The target is a response regulator from Alphaproteobacteria: MTGPLFQKHILTVEDEPLVAMLLEDMLEQEGAIVVGPSMRLDQAMELAQTRKIDAAILDVNLGGQNSFALAELLKERGVPHLFVTGYGESVRSEAQTDAPILAKPFRVTEVRDVLVRLLSETAGR

The starting design is a 63-residue minibinder with three helices: SAEYIERPSRELFRRSSDAELERMYDQLRGYIAAEADDPNSPAYQILRLRHRAIIDYVLFERQ

Here is the predicted structure of the unmutated complex.
């Protein structure tokens, strides 16, 4: 299949195993290359610095740590990203970024469509 | 077949506590509901397979 995510390298950072599996399922069906999934911020930071990444899906809360430092690193490297958040997390997150935010439970197709939009905007320069 | 979905699901469930299984079951219900507008989508079909897998695990493998 040669959709817009085909062979794109997508970092996933999610500490809930079921949610990580759902994202991986969608990415594999789209022909994307999954980087991760990472359940820990330190591992995700290392992947962001050492691997090719075209876009990222970031859980806002990773076991009590937020992912905002990772988002800043990705922004510095020109890598677009979106956040996913639990309902309690969305109340506490003030989003100090223009990145899209999706609430859990999300539609997997919404995540895909946001990724496609982000990649299109990056390619357009 | 569905084995490429069901086997990783069973492996995860086997490592999970009862509380984690309840959380995952509730999560699956939520994600299935979110995708229910498009029941022909691969996402919906895979969610239904994982939902069946957790039910089967709880009924036949978990005490």
């Amino acid at each position: 299949m040669t959709g817009p995510l085909f062979q794109k390298h997508i970092l996933t950072v999610e500490d809930e195993p079921l949610v990580a599996m759902l994202l991986e399922d969608m990415l594999e069906q789209e022909g994307a290359i999954v980087v991760g999934p990472s359940m820990r911020l330190d591992q995700a930071m290392e992947l962001a610095q050492t691997r090719k990444i075209d876009a990222a899906i970031l859980d806002v809360n990773l076991g009590g740590q937020n992912s905002f430092a990772l988002a800043e690193l990705l922004k510095e490297r020109g890598v677009p990203h979106l956040f996913v958040t639990g309902y309690g997390e969305s109340v506490r997150s003030e989003a100090q970024t223009d990145a899209p935010i999706l609430a859990k439970p999300f539609r997997v197709t919404e995540v895909r469509d946001v990724l496609v939009r982000l990649l299109s905007e990056t390619a357009g320069r | 077949s569905a084995e490429y979905i069901e086997r990783p699901s069973r492996e995860l469930f086997r490592r999970s506590s009862d509380a984690e299984l309840e959380r995952m079951y509730d999560q699956l219900r939520g994600y299935i509901a979110a995708e229910a507008d498009d029941p022909n989508s691969p996402a919906y079909q895979i969610l239904r397979l994982r939902h069946r897998a957790i039910i089967d695990y709880v009924l036949f493998e978990r005490q």

The site centers on the target's hydrophobic helix residues P17, L18, V19, M21 and L22, bordered by acidic E16, E24, D25 and E28. A neighboring stretch, P105 through T109, adds more nonpolar surface and the positive charge of R107. All structures and binding outcomes here are computed estimates, and none has been measured.

## Round 1: Y31K

Binder Y31, on helix 2, rests against target V19, L22, P105 and F106. What does Y31K do?

The variant is expected to be a much weaker binder, and no reliable bound arrangement emerges. Slender, charged lysine probably cannot replace a ring spanning this hydrophobic patch. The starting design remains the current lead.

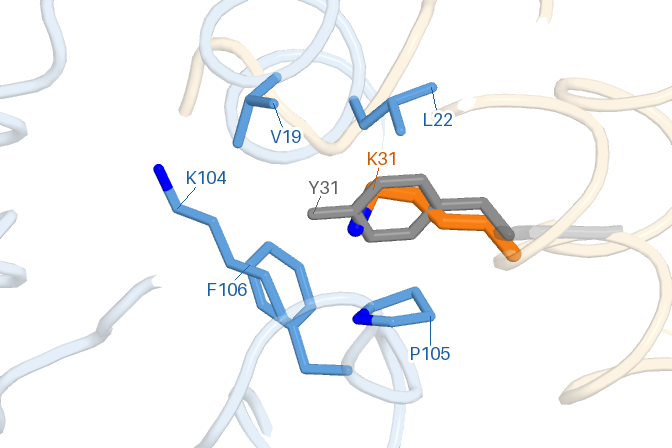
Y31K overlaid on the earlier pose, with the old side chain gray, the new one orange, and target V19, L22, K104, P105 and F106 blue. Throughout, dashed lines are the polar contacts of just the one model drawn; the discussion ignores those that don't recur across predictions.

## Round 2: E22A

Binder E22, on helix 2, makes no lasting target contact. Does E22A matter?

Predicted binding is about the same, so E22 stays. Alanine also sits clear of the target, which likely explains the indifference, although binder E35 gains contacts with target V108 and T109.

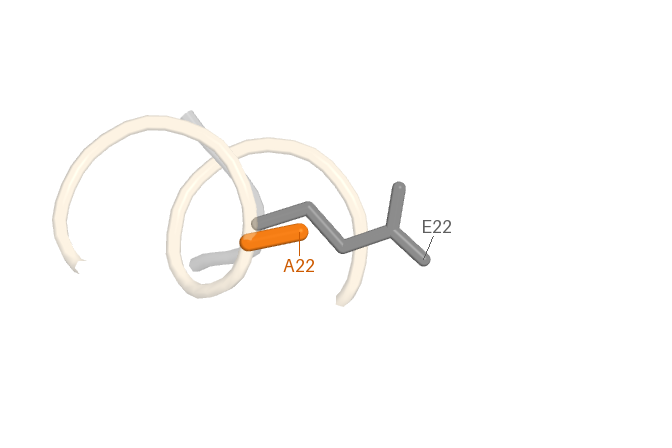
E22A, with no target residue near enough to draw.

## Round 3: P8I

On helix 1, binder P8 only grazes target M21. How does P8I fare?

It is expected to bind about as well as the current lead and is set aside. Isoleucine settles against target M21, but that added contact alone seems to be worth little.

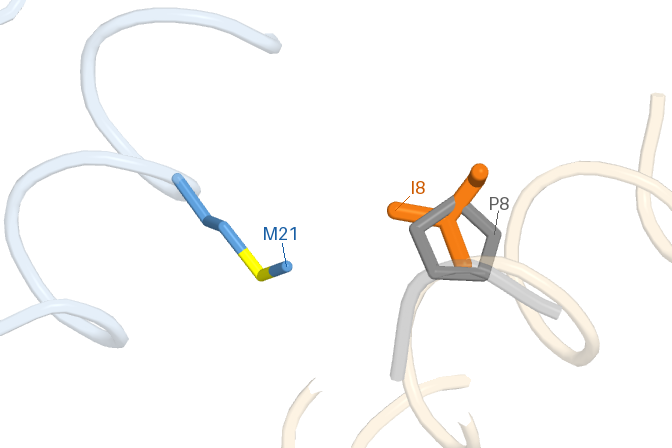
P8I beside target M21.

## Round 4: P8R

What if the same proline, with its faint touch on target M21, undergoes the mutation P8R?

This design is expected to be a stronger binder and becomes the current lead. Arginine lies against target M21 and forms salt bridges with E24, D25 and E28. Binder Y4 and E35 also gain contacts. Since isoleucine reaches M21 without benefit, charge pairing is the likely advantage.

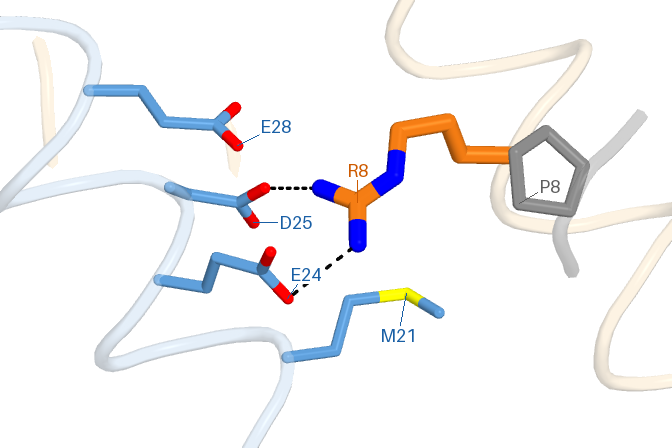
P8R with target M21, E24, D25 and E28.

## Round 5: E35F

Binder E35, on helix 2, touches target R107 and V108, and hydrogen-bonds to the V108 and T109 backbone and the T109 side chain. What follows from E35F?

A weaker binder is expected, so glutamate stays. Phenylalanine meets target F106 and V108 but cannot make those hydrogen bonds, probably a poor trade. Binder Y4 and R8 also lose their links to target E28.

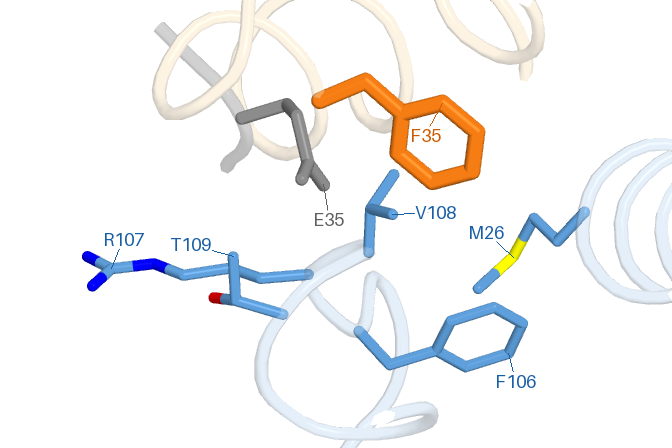
E35F among target M26, F106, R107, V108 and T109.

## Round 6: Q27F

Binder Q27, on helix 2, hydrogen-bonds to target E16 and leans on L18. How does Q27F compare?

The variant is expected to be a weaker binder and is dropped. The ring touches target E16 without a hydrogen bond, likely leaving that carboxylate short of a polar partner. Binder Y4, R8 and E35 lose contacts too.

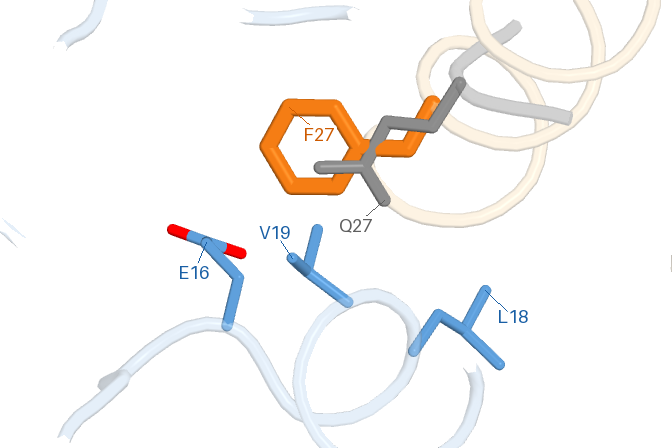
Q27F near target E16, L18 and V19.

## Round 7: M24I

Binder M24, on helix 2, sits against target L18. What is the effect of M24I?

Expected binding hardly changes, and methionine is retained. Isoleucine also reaches target L18, suggesting that either hydrophobic side chain serves, even though binder E35 loses contacts with target V108 and T109.

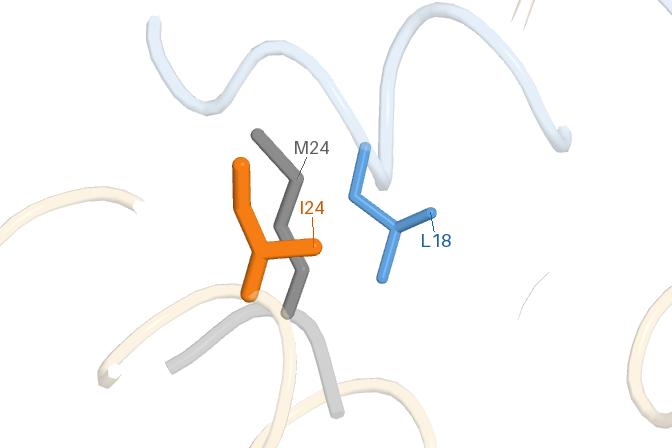
M24I next to target L18.

## Round 8: A34Y

Binder A34, on helix 2, brushes target P105, F106 and R107. What happens with A34Y?

The result is expected to be a much weaker binder, and alanine stays. Tyrosine presses against all three residues, and its backbone hydrogen-bonds to target R107, which also gains a salt bridge with binder D37. However, binder R8, M24 and E35 lose contacts. The bulky ring may shift the binder, improving local fit at the expense of the wider interface.

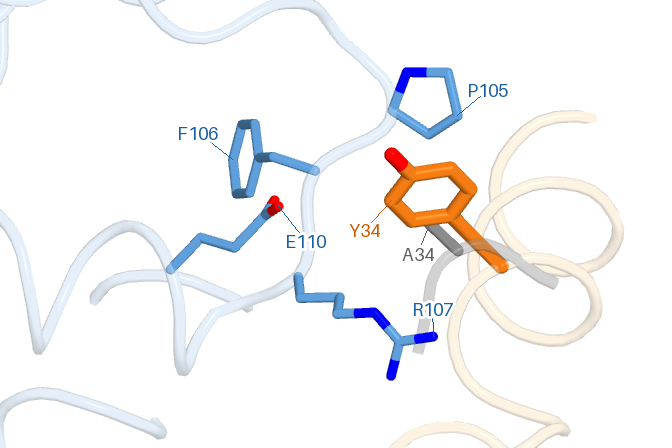
A34Y with target P105, F106, R107 and E110.

## Round 9: L28Y

Binder L28, on helix 2, also contacts target L18. Where does L28Y leave the design?

A far weaker binder is expected, with no dependable placement on the target, so the mutation is discarded. The space that holds leucine may be too tight for a rigid ring with a polar tip.

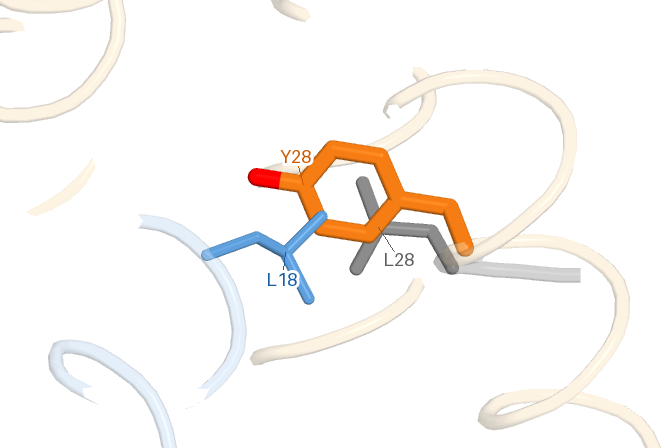
L28Y beside target L18.

## Round 10: L12W

On helix 1, binder L12 lies against target P17 and M21. What does L12W bring?

It is expected to make a much weaker binder, so leucine remains. Tryptophan keeps both contacts and reaches target M39, but binder Y4, M24 and E35 lose contacts elsewhere. Its bulk plausibly disturbs how the helices sit.

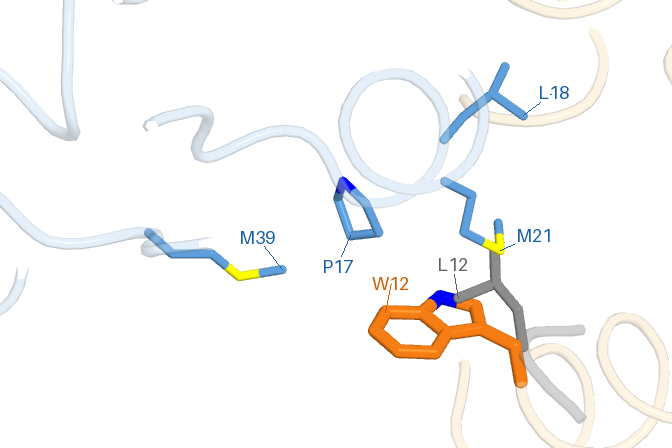
L12W with target P17, L18, M21 and M39.

## Round 11: I46V

Binder I46, on helix 3, touches target D25 and Q29. Does I46V make a difference?

Predicted binding is essentially unchanged, and the current lead keeps isoleucine. The shorter valine holds on to target D25 but loses Q29, a contact that apparently contributes little.

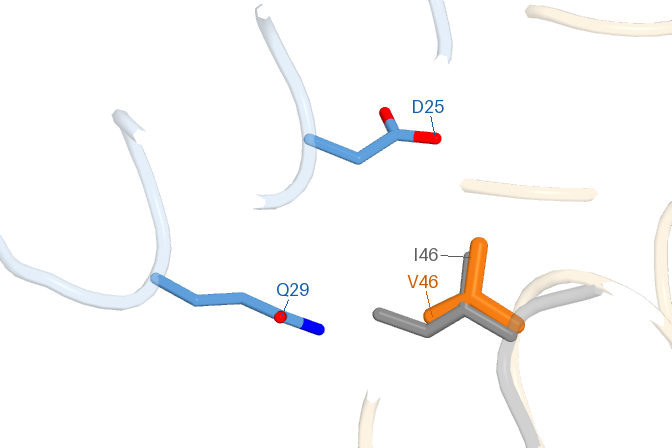
I46V near target D25 and Q29.

## Round 12: S9V

Binder S9, on helix 1, has no consistent partner on the target. How does S9V turn out?

The variant is expected to be a stronger binder and takes over as the current lead. Valine only skims target M21. Binder L12 gains target L18, binder Q27 shifts its packing from L18 to target E16, and binder Y4 and R8 let go of target E28. These contacts do not clearly explain the gain, though subtle repacking is possible.

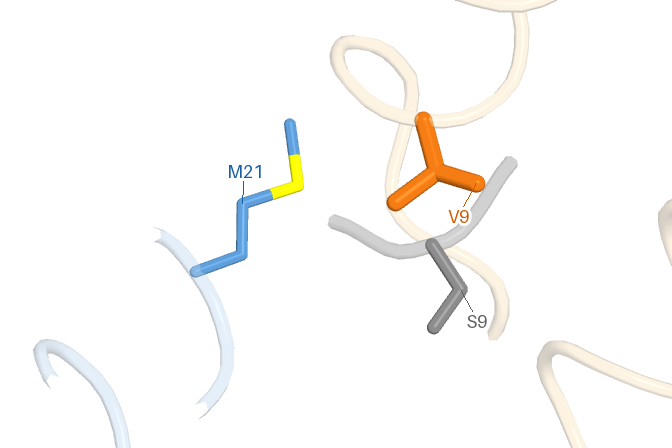
S9V beside target M21.

## Round 13: V9E

Binder V9 now lies just within reach of target M21. What comes of V9E?

A much weaker binder is expected, so valine is kept. Glutamate touches target M21 just as lightly. Binder I5 and R8 gain contacts, while binder L12, Q27 and P42 lose packing against target L18, E16 and Q29, respectively. A negative charge may be unwelcome near this acidic target helix.

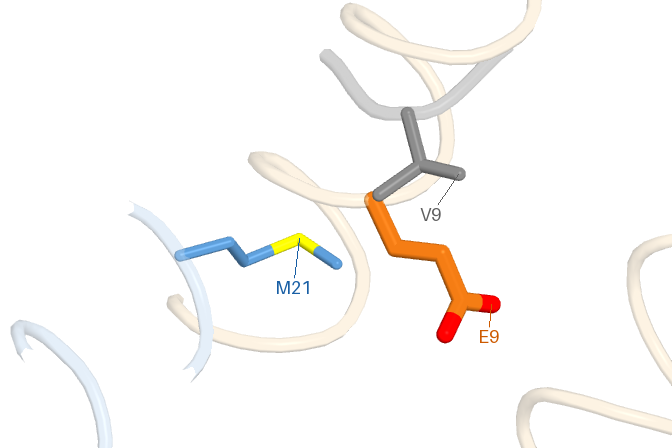
V9E beside target M21.

## Round 14: A43K

Binder A43, on helix 3, nestles against target V108. How does the design respond to A43K?

It is expected to be a far weaker binder, and the mutation is dropped. No trustworthy complex is predicted, probably because a long, charged side chain cannot fit this close, nonpolar contact.

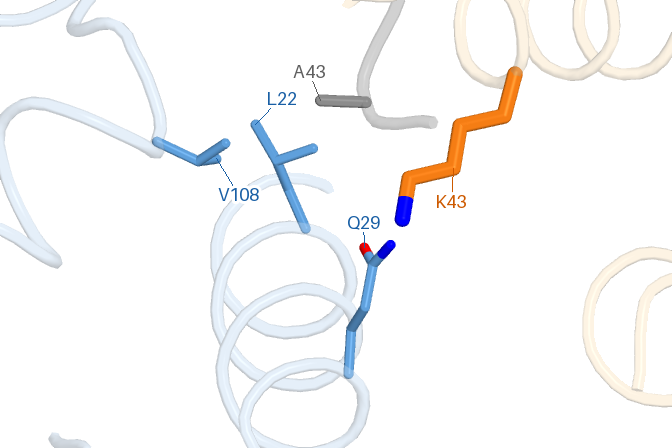
A43K overlaid on the earlier pose, with target L22, Q29 and V108.

## Round 15: R50Y

Binder R50, on helix 3, forms a salt bridge with target D25. What does R50Y change?

A stronger binder is expected, and this becomes the current lead. Tyrosine lies against target L18, M21 and L22, hydrogen-bonding to the M21 and L22 backbone and to D25. Binder I5 and E35 gain contacts, while binder Q27, L28 and A34 lose some. Covering hydrophobic surface while keeping a polar link likely outweighs the lost salt bridge.

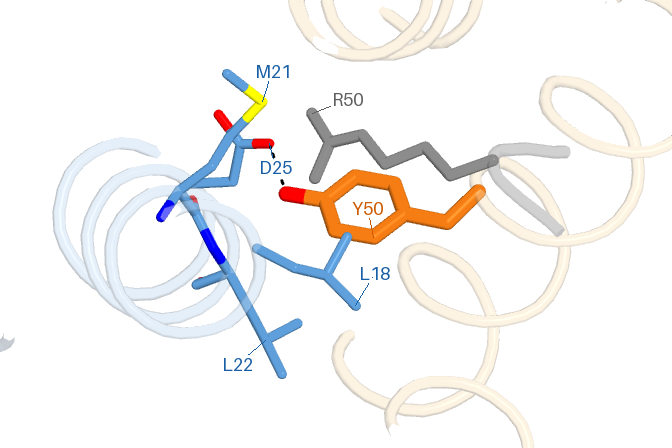
R50Y with target L18, M21, L22 and D25.

## Round 16: A2R

Binder A2, early in helix 1, has no stable contact with the target. What is the effect of A2R?

The variant is expected to be neither a stronger nor a weaker binder, and alanine stays. Arginine finds no steady partner either, presumably because it sits too far from the site.

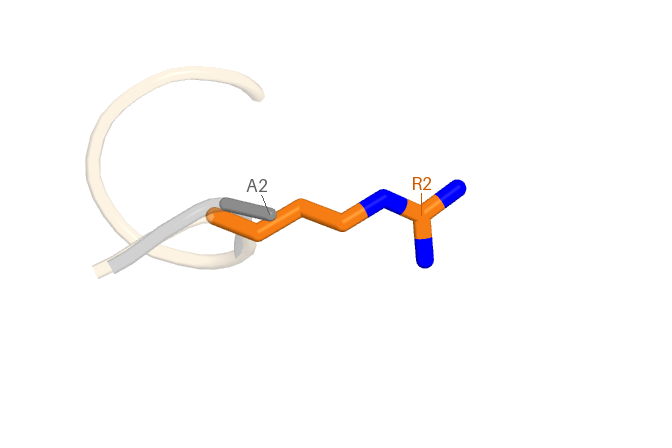
A2R, with no target residue close enough to show.

## Round 17: E35Y

Binder E35 touches target R107 and V108 and hydrogen-bonds with V108 and T109. How does E35Y fare?

This design is expected to be a weaker binder and is not adopted. Tyrosine keeps the target R107 contact and the V108 backbone bond but loses the V108 packing and the bonds to T109. Binder A34, D38 and P42 gain contacts, apparently without compensating. Both rings tried here forfeit T109, suggesting that glutamate's hydrogen bonds matter.

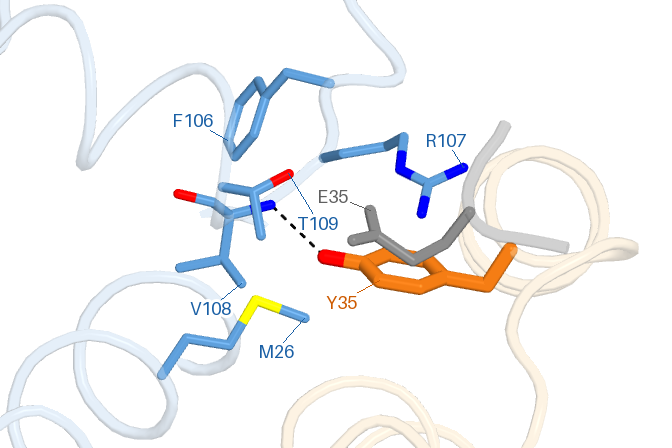
E35Y among target M26, F106, R107, V108 and T109.

## The resulting design

The best design carries P8R, S9V and R50Y: SAEYIERRVRELFRRSSDAELERMYDQLRGYIAAEADDPNSPAYQILRLYHRAIIDYVLFERQ

It is expected to be a much stronger binder than the starting design, and its interface is predicted with confidence.

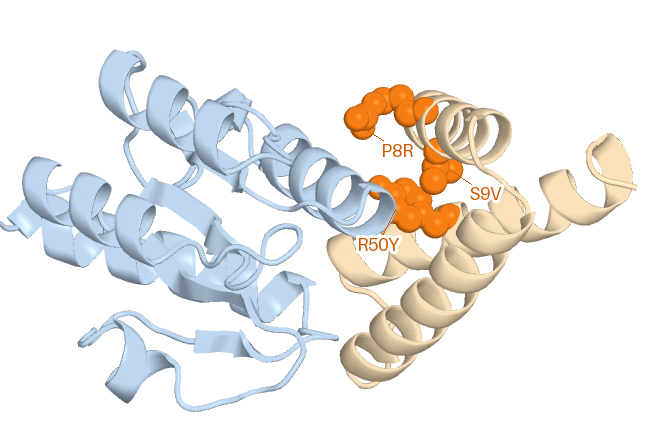
The final complex, with the target pale blue, the binder pale orange and the side chains that differ from the start as orange spheres.

The predictions favor a binder that covers the target's hydrophobic center with well-fitted side chains. Binder Y31 and Y50 supply aromatic rings, while binder L12, L47 and either methionine or isoleucine at 24 add nonpolar packing. Valine is preferred to serine or glutamate at binder position 9.

Around that center, they favor matched polar partners: binder R8 for target E24 and D25, binder Q27 for target E16, and binder E35 for target V108 and T109. Binder D37 pairs with target R107, though it, like L47, is never varied.

The changes to avoid, by these predictions, are lysine at binder positions 31 and 43, glutamate at 9, large rings at 12, 28 and 34, and aromatic replacements for the hydrogen-bonding side chains at 27 and 35.